The binder covers the N-terminal strand of a PhzF family phenazine biosynthesis protein from the Terrabacteria group, along with a neighbouring helix. The target sequence may represent just one domain.

Target: MTDIRVYHVDAFTTEKFGGNAAGVVLGGEFLTEDDMQSIAKELNLPESVFLLPAHDKKADYRVKYFTPTEEVNFCGHATVGLTWLLATELGLAKERSGVVLETKIGHVPVEWHEEKRQGR

Starting nanobody: QVQLQESGGGLVQAGGSLRLSCAASGNISSILAFGWYRQAPGKERELVASIISDTIINYADSVKGRFTISRDNAKNTVYLQMNSLKPEDTAVYYCAAYDLGGGSVTIGRRGSADYWGQGTQVTVSS

In silico complex, binder last:
């Protein structure tokens, strides 16, 4: 039995833009889409992202995105929250520089940088 | 602060039924989920059933088909209907609540809930 882990992730905020929070759900591979929608409604955050097993070997994970009322094809804000969580709380930054996500809009590579150097 | 109060435990013959209740009070606005756990003497505490929101329900394999978890939001009460009880179901049963106000929750086998009731004894005689 896999635990279900739910995170309220506050993205980096500039005060004036609000709405930076995202829900991130791990261990939800047994959830139906209706279940995912119900969780997203209960969380009532702008978007929530669900981490699921990938269907093909070219992706590390599959993801689905929900607002409180409907599924959307992709959400950059929630993806940032997810990738931060994967890199830090799940420790993937110790093993690799990024992951490939299977989404409804295709395979999306995401990367993180160990030094946080932002020369660009 | 959340308080959980269990009731409904007791002694019952094998094959019988009991209904446990857990009344939640206090600041419950950020509670995402409730669970029922049990602990038999000499064993680790184990998840019996969980309910996330109102609709996402999970059962331990050993109780599936015999136990039903439900929630009455108007009364802030969680129930565990236990049917076809077996001597192996003998344990102290605990109500647990998961509070997302701390930024994360894990619902599952290890019992990482934020609030716990005092427990109620269920004894099933053969």
């Amino acid at each position: 039995m896999t635990d279900i882990r739910v995170y309220h992730v506050d993205a980096f905020t500039t005060e004036k833009f609000g709405g930076n929070a995202a829900g991130v759900v791990l261990g939800g591979e047994f959830l139906t889409e209706d279940d995912m929608q119900s969780i997203a409604k209960e969380l009532n955050l702008p978007e929530s992202v669900f981490l699921l097993p990938a269907h093909d070997k070219k992706a590390d994970y599959r993801v689905k995105y929900f607002t409180p009322t409907e599924e959307v094809n992709f959400c950059g804000h929630a993806t940032v929250g997810l990738t931060w969580l994967l890199a830090t709380e799940l420790g993937l930054a110790k093993e690799r520089s990024g992951v490939v996500l299977e989404t409804k809009i295709g395979h999306v590579p995401v990367e993180w940088h160990e030094e946080k150097r932002q020369g660009r | 602060q959340v308080q959980l109060q269990e009731s409904g435990g007791g002694l019952v013959q094998a094959g019988g039924s009991l209904r446990l209740s857990c009344a939640a009070s206090g600041n419950i606005s950020s509670i995402l989920a409730f669970g029922w756990y049990r602990q038999a003497p000499g064993k680790e505490r184990e998840l019996v059933a969980s309910i996330i929101s109102d609709t996402i329900i999970n059962y331990a394999d050993s109780v599936k088909g015999r136990f039903t978890i439900s929630r009455d939001n108007a009364k802030n009460t969680v129930y565990l209907q236990m049917n076809s009880l077996k001597p192996e179901d003998t344990a102290v049963y605990y109500c647990a609540a998961y509070d997302l106000g701390g930024g994360s929750v894990t619902i599952g086998r290890r019992g990482s809930a934020d609030y716990w009731g005092q427990g109620t004894q269920v004894t099933v005689s053969s």

All structures and binding outcomes here are computed, not measured. Numbering runs sequentially along each chain, not by an antibody scheme. Edited residues always belong to the binder, and the starting design is the first lead.

## Trial 1: Aromatics in CDR2 and CDR3

Problem: Say we introduce N58->Y, L100->F and I107->F. N58 rests on target M1 and L100 on target V6, while I107 pairs backbones with target I4. Predicted gain, loss, or no real change?

Solution: A large loss, with no reliable binding mode. The rings may crowd the target strand.

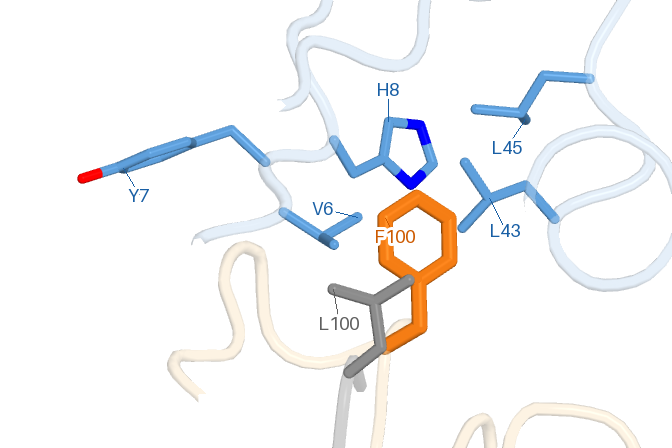
L100->F near target V6, Y7 and H8, with the old side chain gray, the new orange and target residues blue. Only one of the repeated predictions is pictured each time, with dashes for its possible hydrogen bonds; the discussion ignores those that don't recur across predictions.

## Trial 2: Facing the helix

Problem: S53 lies against target E42, I56 against target D35 and I39, and G108 grazes target D3. Is binding predicted to improve with S53->G, I56->L and G108->P?

Solution: No, it is much worse, and the placement is uncertain. Glycine removes a side chain from the helix contact, and proline may distort CDR3.

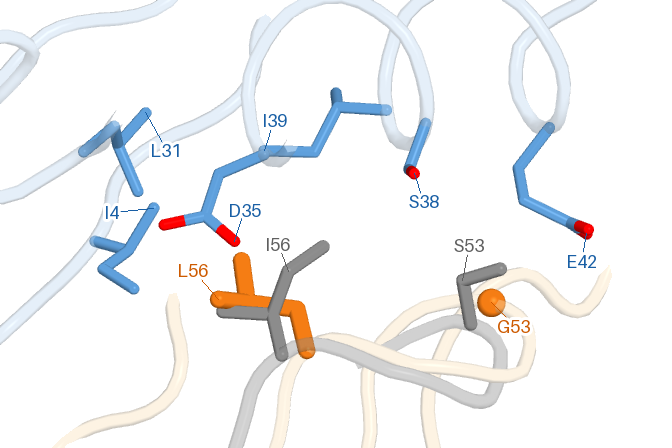
I56->L and S53->G near target D35, I39 and E42.

## Trial 3: Charge and bulk

Problem: S53 meets target E42, Y59 brushes target M1, and G103 pairs backbones with target H8. Should S53->D, Y59->Q and G103->F bind more tightly or more loosely than the current lead?

Solution: Far more loosely, the prediction says, without a dependable complex. Aspartate beside target E42 plausibly brings charge repulsion.

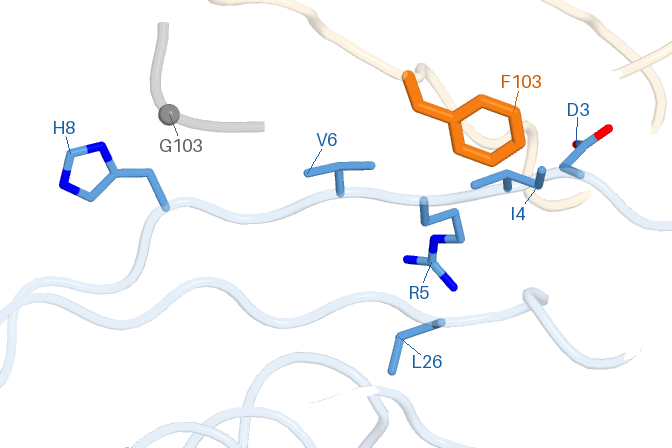
G103->F laid onto the lead's pose, near target V6 and H8.

## Trial 4: Along the strand

Problem: N58 contacts target M1 and S104 target Y7; V105 both packs against target V6 and hydrogen-bonds to its backbone. Up, down, or flat: where do N58->W, S104->L and V105->P send predicted binding?

Solution: Sharply down, with no credible docking. Proline lacks an amide hydrogen, which probably undermines strand pairing.

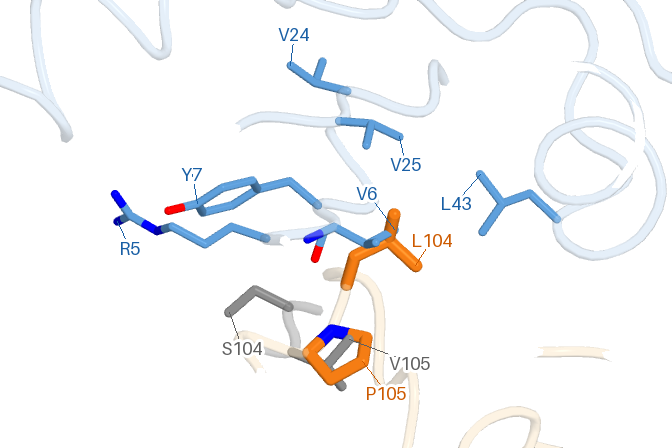
S104->L and V105->P laid onto the lead's pose, near target V6 and Y7.

## Trial 5: Hydrophobic size

Problem: L32 sits against target V6 and E42, while V105 and I107 pair with target V6 and I4. True or false: L32->V, V105->W and I107->Y change predicted binding very little.

Solution: False; it deteriorates greatly, leaving the pose in doubt. Valine and isoleucine favor extended strands, and large rings may fit this one poorly.

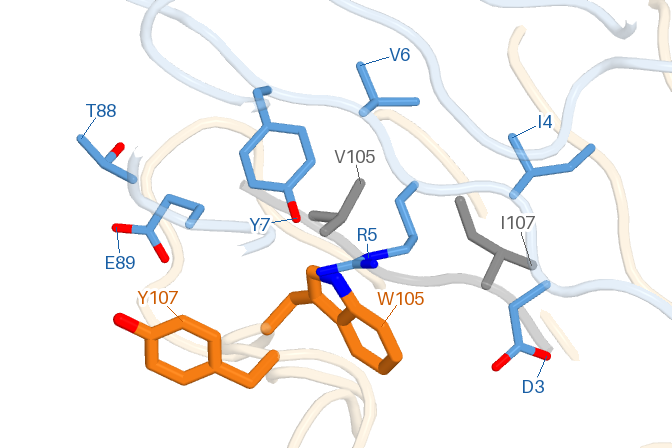
V105->W and I107->Y laid onto the lead's pose, near target I4 and V6.

## Trial 6: Two phenylalanines and a serine

Problem: S53 touches target E42, V105 pairs with target V6, and G108 skims target D3. Would S53->F, V105->F and G108->S be worth keeping?

Solution: No, predicted binding declines steeply and no trustworthy arrangement emerges. Either ring could be too bulky.

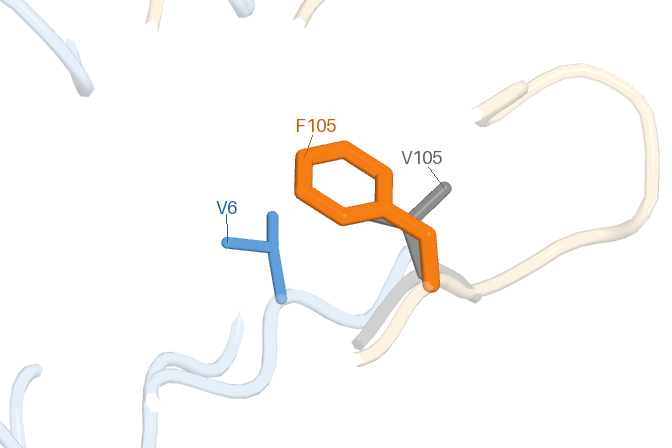
V105->F beside target V6.

## Trial 7: Serine and the arginines

Problem: Say we make S104->G, R109->P and R110->S. S104 leans on target Y7, the R109 backbone hydrogen-bonds to target D3, and R110 has no lasting partner. Predicted gain, loss, or no real change?

Solution: A large gain, and this becomes the current lead. P109 lies against target M1 and T2, and S110 bonds to target D3 through backbone and side chain. G104 only grazes target V6 and Y7, and V105 loses its packing on target V6 but keeps the backbone bond. Proline may steady the loop and position serine, though no edit is tested alone.

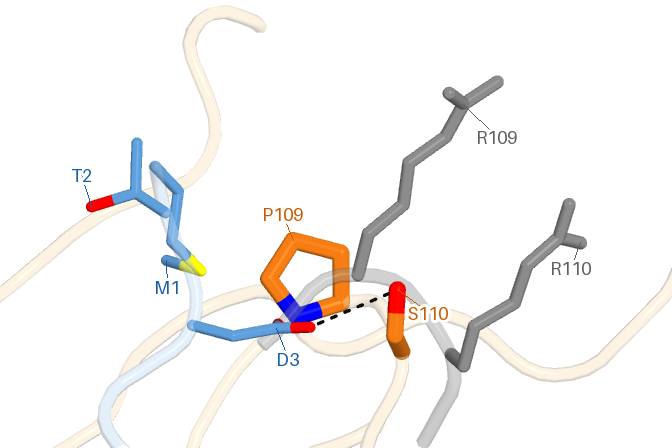
R109->P and R110->S near target M1, T2 and D3.

## Trial 8: The paired positions

Problem: G103, V105 and I107 pair backbones with target H8, V6 and I4, respectively. Is binding predicted to improve with G103->E, V105->S and I107->V?

Solution: No, it is far worse, with no settled pose. Backbone bonds probably still depend on side chains that favor a strand and shield it from water.

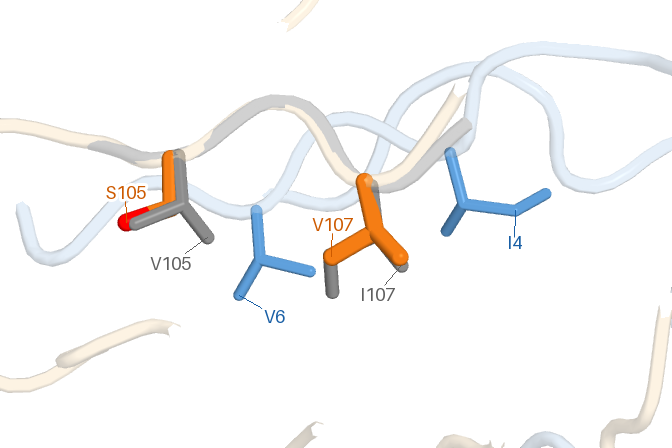
I107->V and V105->S beside target I4 and V6.

## Trial 9: Charges in CDR3

Problem: V105 and I107 pair with target V6 and I4, and P109 covers target M1 and T2. Should V105->K, I107->L and P109->D bind more tightly or more loosely?

Solution: Much more loosely in the model, which cannot place the binder reliably. Both strand positions lose their beta branching, and aspartate may repel target D3.

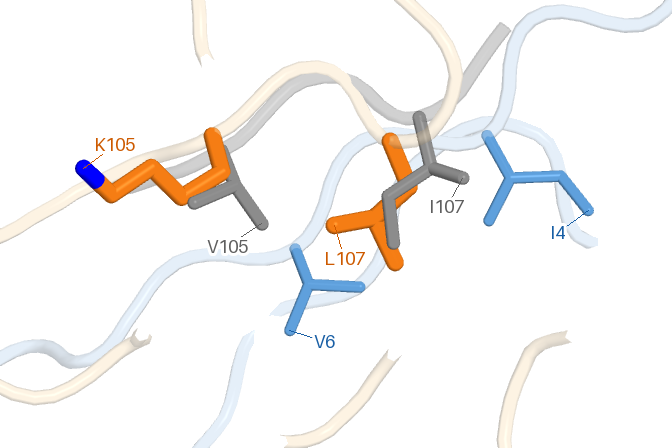
V105->K and I107->L beside target V6 and I4.

## Trial 10: Between the paired positions

Problem: G104 brushes target V6 and Y7, T106 lies against target D3 and R5, and G108 brushes target T2 and D3. Do G104->Y, T106->N and G108->Y send predicted binding up, down, or leave it flat?

Solution: Far down, with an uncertain complex. The glycines may supply bends that tyrosine resists, and asparagine suits strands less than threonine does.

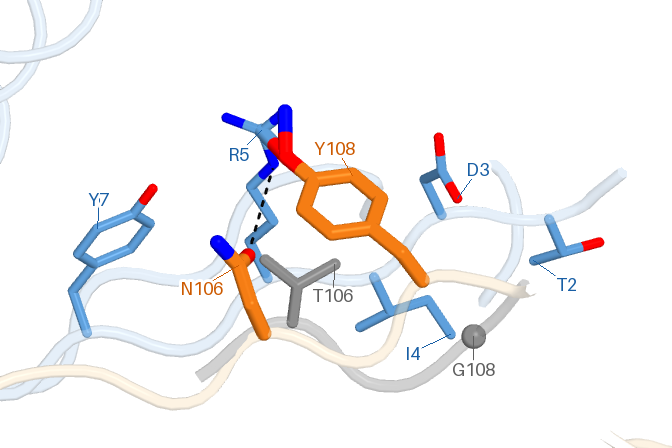
T106->N and G108->Y near target D3 and R5.

## Trial 11: Around the N-terminus

Problem: N58 touches target M1, G108 skims target T2 and D3, and P109 rests on target M1 and T2. True or false: N58->D, G108->R and P109->R barely alter predicted binding.

Solution: False; it falls greatly, with no convincing pose. Arginine at 109 is compatible with docking in the starting design, so the other edits or the combination may be responsible.

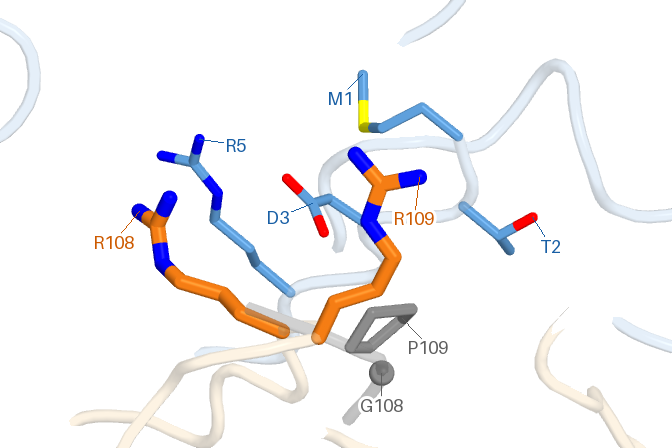
P109->R and G108->R near target M1, T2 and D3.

## Trial 12: Light contacts

Problem: I31 grazes target E42, S53 grazes target S38 and E42, and G111 grazes target D3. Would I31->M, S53->M and G111->T be worth adopting?

Solution: No, predicted binding drops heavily and the docking is doubtful. Such faint contacts do not explain the loss.

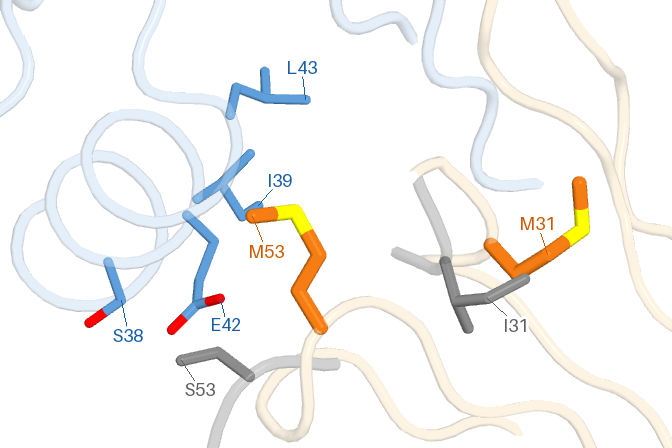
S53->M and I31->M near target S38 and E42.

## Trial 13: Across both loops

Problem: Say we try I56->L, V105->S and S110->M. I56 packs against target D35 and I39, V105 pairs with target V6, and S110 bonds to target D3. Predicted gain, loss, or no real change?

Solution: A large loss, without a dependable pose. Methionine cannot replace serine's hydroxyl, but the other two edits also appear in earlier losses, so blame is unclear.

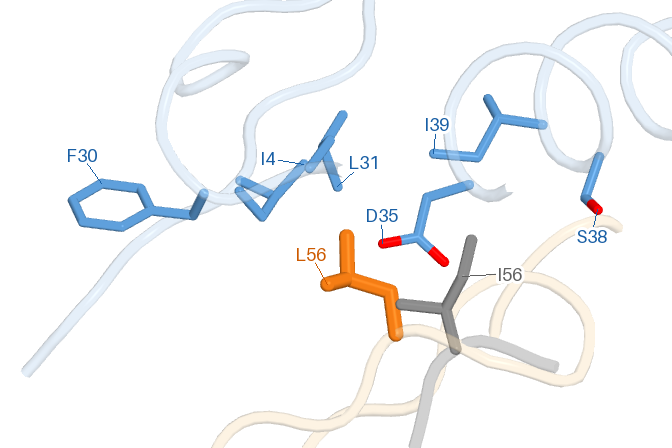
I56->L near target D35 and I39.

## Trial 14: Added hydroxyls

Problem: F34 has no persistent target contact, S53 skims target S38 and E42, and I56 lies on target D35 and I39. Is binding predicted to improve with F34->Y, S53->T and I56->T?

Solution: Yes, better, and all three edits join the current lead. T53 hydrogen-bonds to target S38 and packs against it and target I39, while T56 bonds to target D35. Y34 still has no steady partner. Binder T55 gains a bond to target D35, and framework R71 forms a salt bridge with target E42, which L32 no longer packs against. Threonine's hydroxyl and methyl plausibly suit this partly polar helix, though the credit cannot be divided.

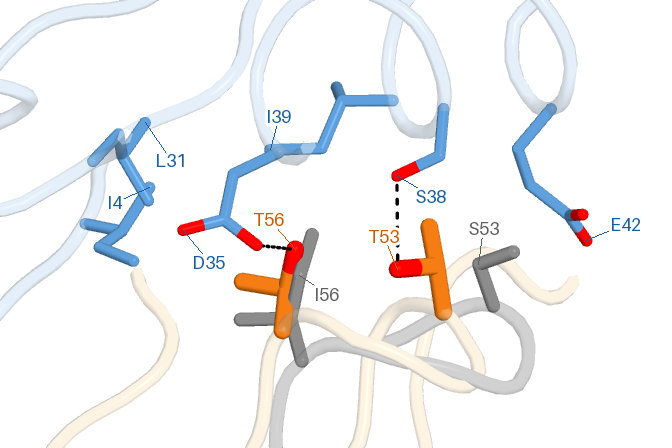
I56->T and S53->T near target D35, S38 and I39.

## Trial 15: A proline and two reversions

Problem: G103 pairs with target H8, G104 brushes target V6 and Y7, and S110 bonds to target D3. Should G103->P, G104->S and S110->R bind more tightly or more loosely?

Solution: Far more loosely by prediction, although a pose survives. P103 keeps the backbone bond, S104 packs against target Y7, and R110 retains backbone bonding to target D3 but swaps the side-chain bond for packing. Binder S30 and L32 gain contacts with target E42, and T53 with target D35. However, L32 leaves target V6 and L43, and I52 leaves target I4. The new contacts apparently do not compensate for those lost.

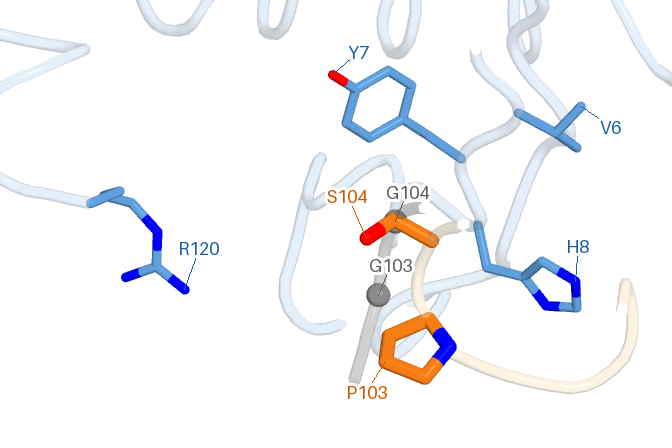
G103->P and G104->S near target V6, Y7 and H8.

## Trial 16: Polar replacements

Problem: I52 packs against target I4, N58 against target M1, and G111 just reaches target D3. Up, down, or flat: what is predicted for I52->N, N58->S and G111->S?

Solution: Steeply down, with no secure placement. Asparagine is probably a poor partner for the hydrocarbon of target I4.

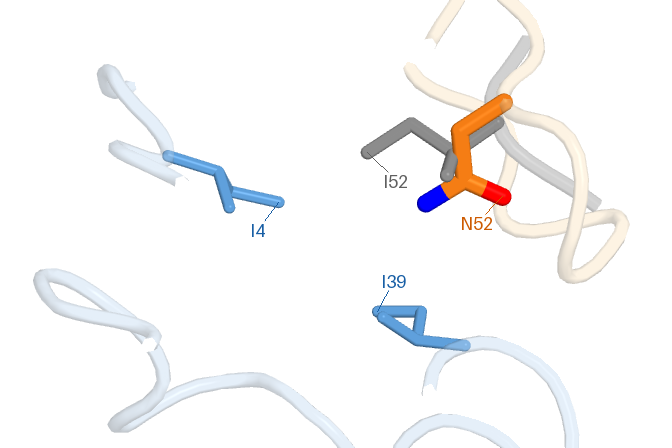
I52->N laid onto the lead's pose, near target I4 and I39.

## Trial 17: The glycine pair

Problem: T55 hydrogen-bonds to target D35 and S38, G103 pairs with target H8, and G104 skims target V6 and Y7. True or false: T55->N, G103->Y and G104->I leave predicted binding much the same.

Solution: False; it worsens greatly and the pose becomes unreliable. Bulk may obstruct the loop's approach, and asparagine may not reproduce threonine's bonding geometry.

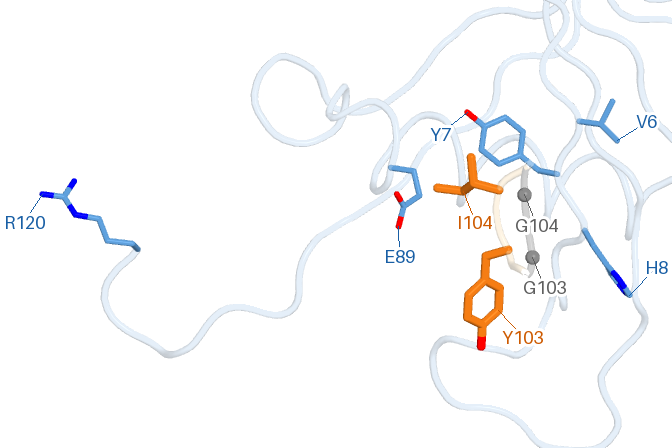
G103->Y and G104->I near target Y7 and H8.

## Trial 18: CDR1 and the CDR3 bend

Problem: L32 rests on target V6 and L43, G108 grazes target T2 and D3, and S110 bonds to target D3. Would L32->V, G108->P and S110->N be worth keeping?

Solution: No, predicted binding declines sharply, with no clear docking. Valine may fall short of the hydrophobic patch, and proline may again strain the loop.

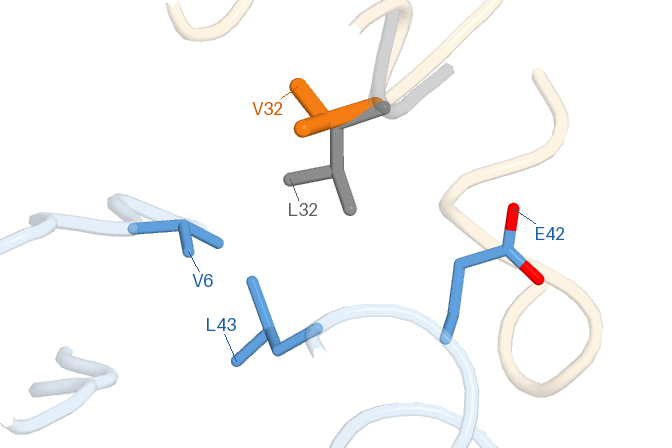
L32->V laid onto the lead's pose, near target V6 and L43.

## What the target wants

The best design is the lead from trial 14, carrying F34->Y, S53->T, I56->T, S104->G, R109->P and R110->S. It is predicted to bind far better than the start, with a confidently modelled interface.

Final nanobody: QVQLQESGGGLVQAGGSLRLSCAASGNISSILAYGWYRQAPGKERELVASIITDTTINYADSVKGRFTISRDNAKNTVYLQMNSLKPEDTAVYYCAAYDLGGGGVTIGPSGSADYWGQGTQVTVSS

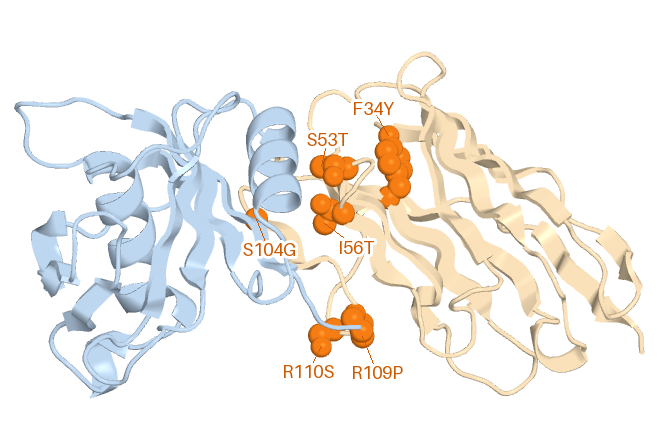
The final complex, with the target pale blue, the binder pale orange and changed side chains as orange spheres.

The predictions favor a CDR3 that extends the target's sheet, with G103, V105 and I107 pairing to target H8, V6 and I4, and T106 lying over target D3 and R5. They favor beta-branched residues from 105 to 107, glycines at 104 and 108, and P109 followed by S110 to meet target M1, T2 and D3.

Around that strand, they favor aliphatic packing: L32 on target V6 and L43, I52 on target I4, and L100 on target V6 through H8, with L47 and N58 against target M1. The helix appears to prefer small hydroxyl-bearing partners, T53, T55 and T56, for target D35 and S38, and the positive R71 for target E42.

The predictions disfavor aromatic bulk along the paired strand, proline at 105 or 108, acids near the target's carboxylates, and loss of hydrophobic packing. Because every trial combines edits, these are patterns rather than verdicts on single residues.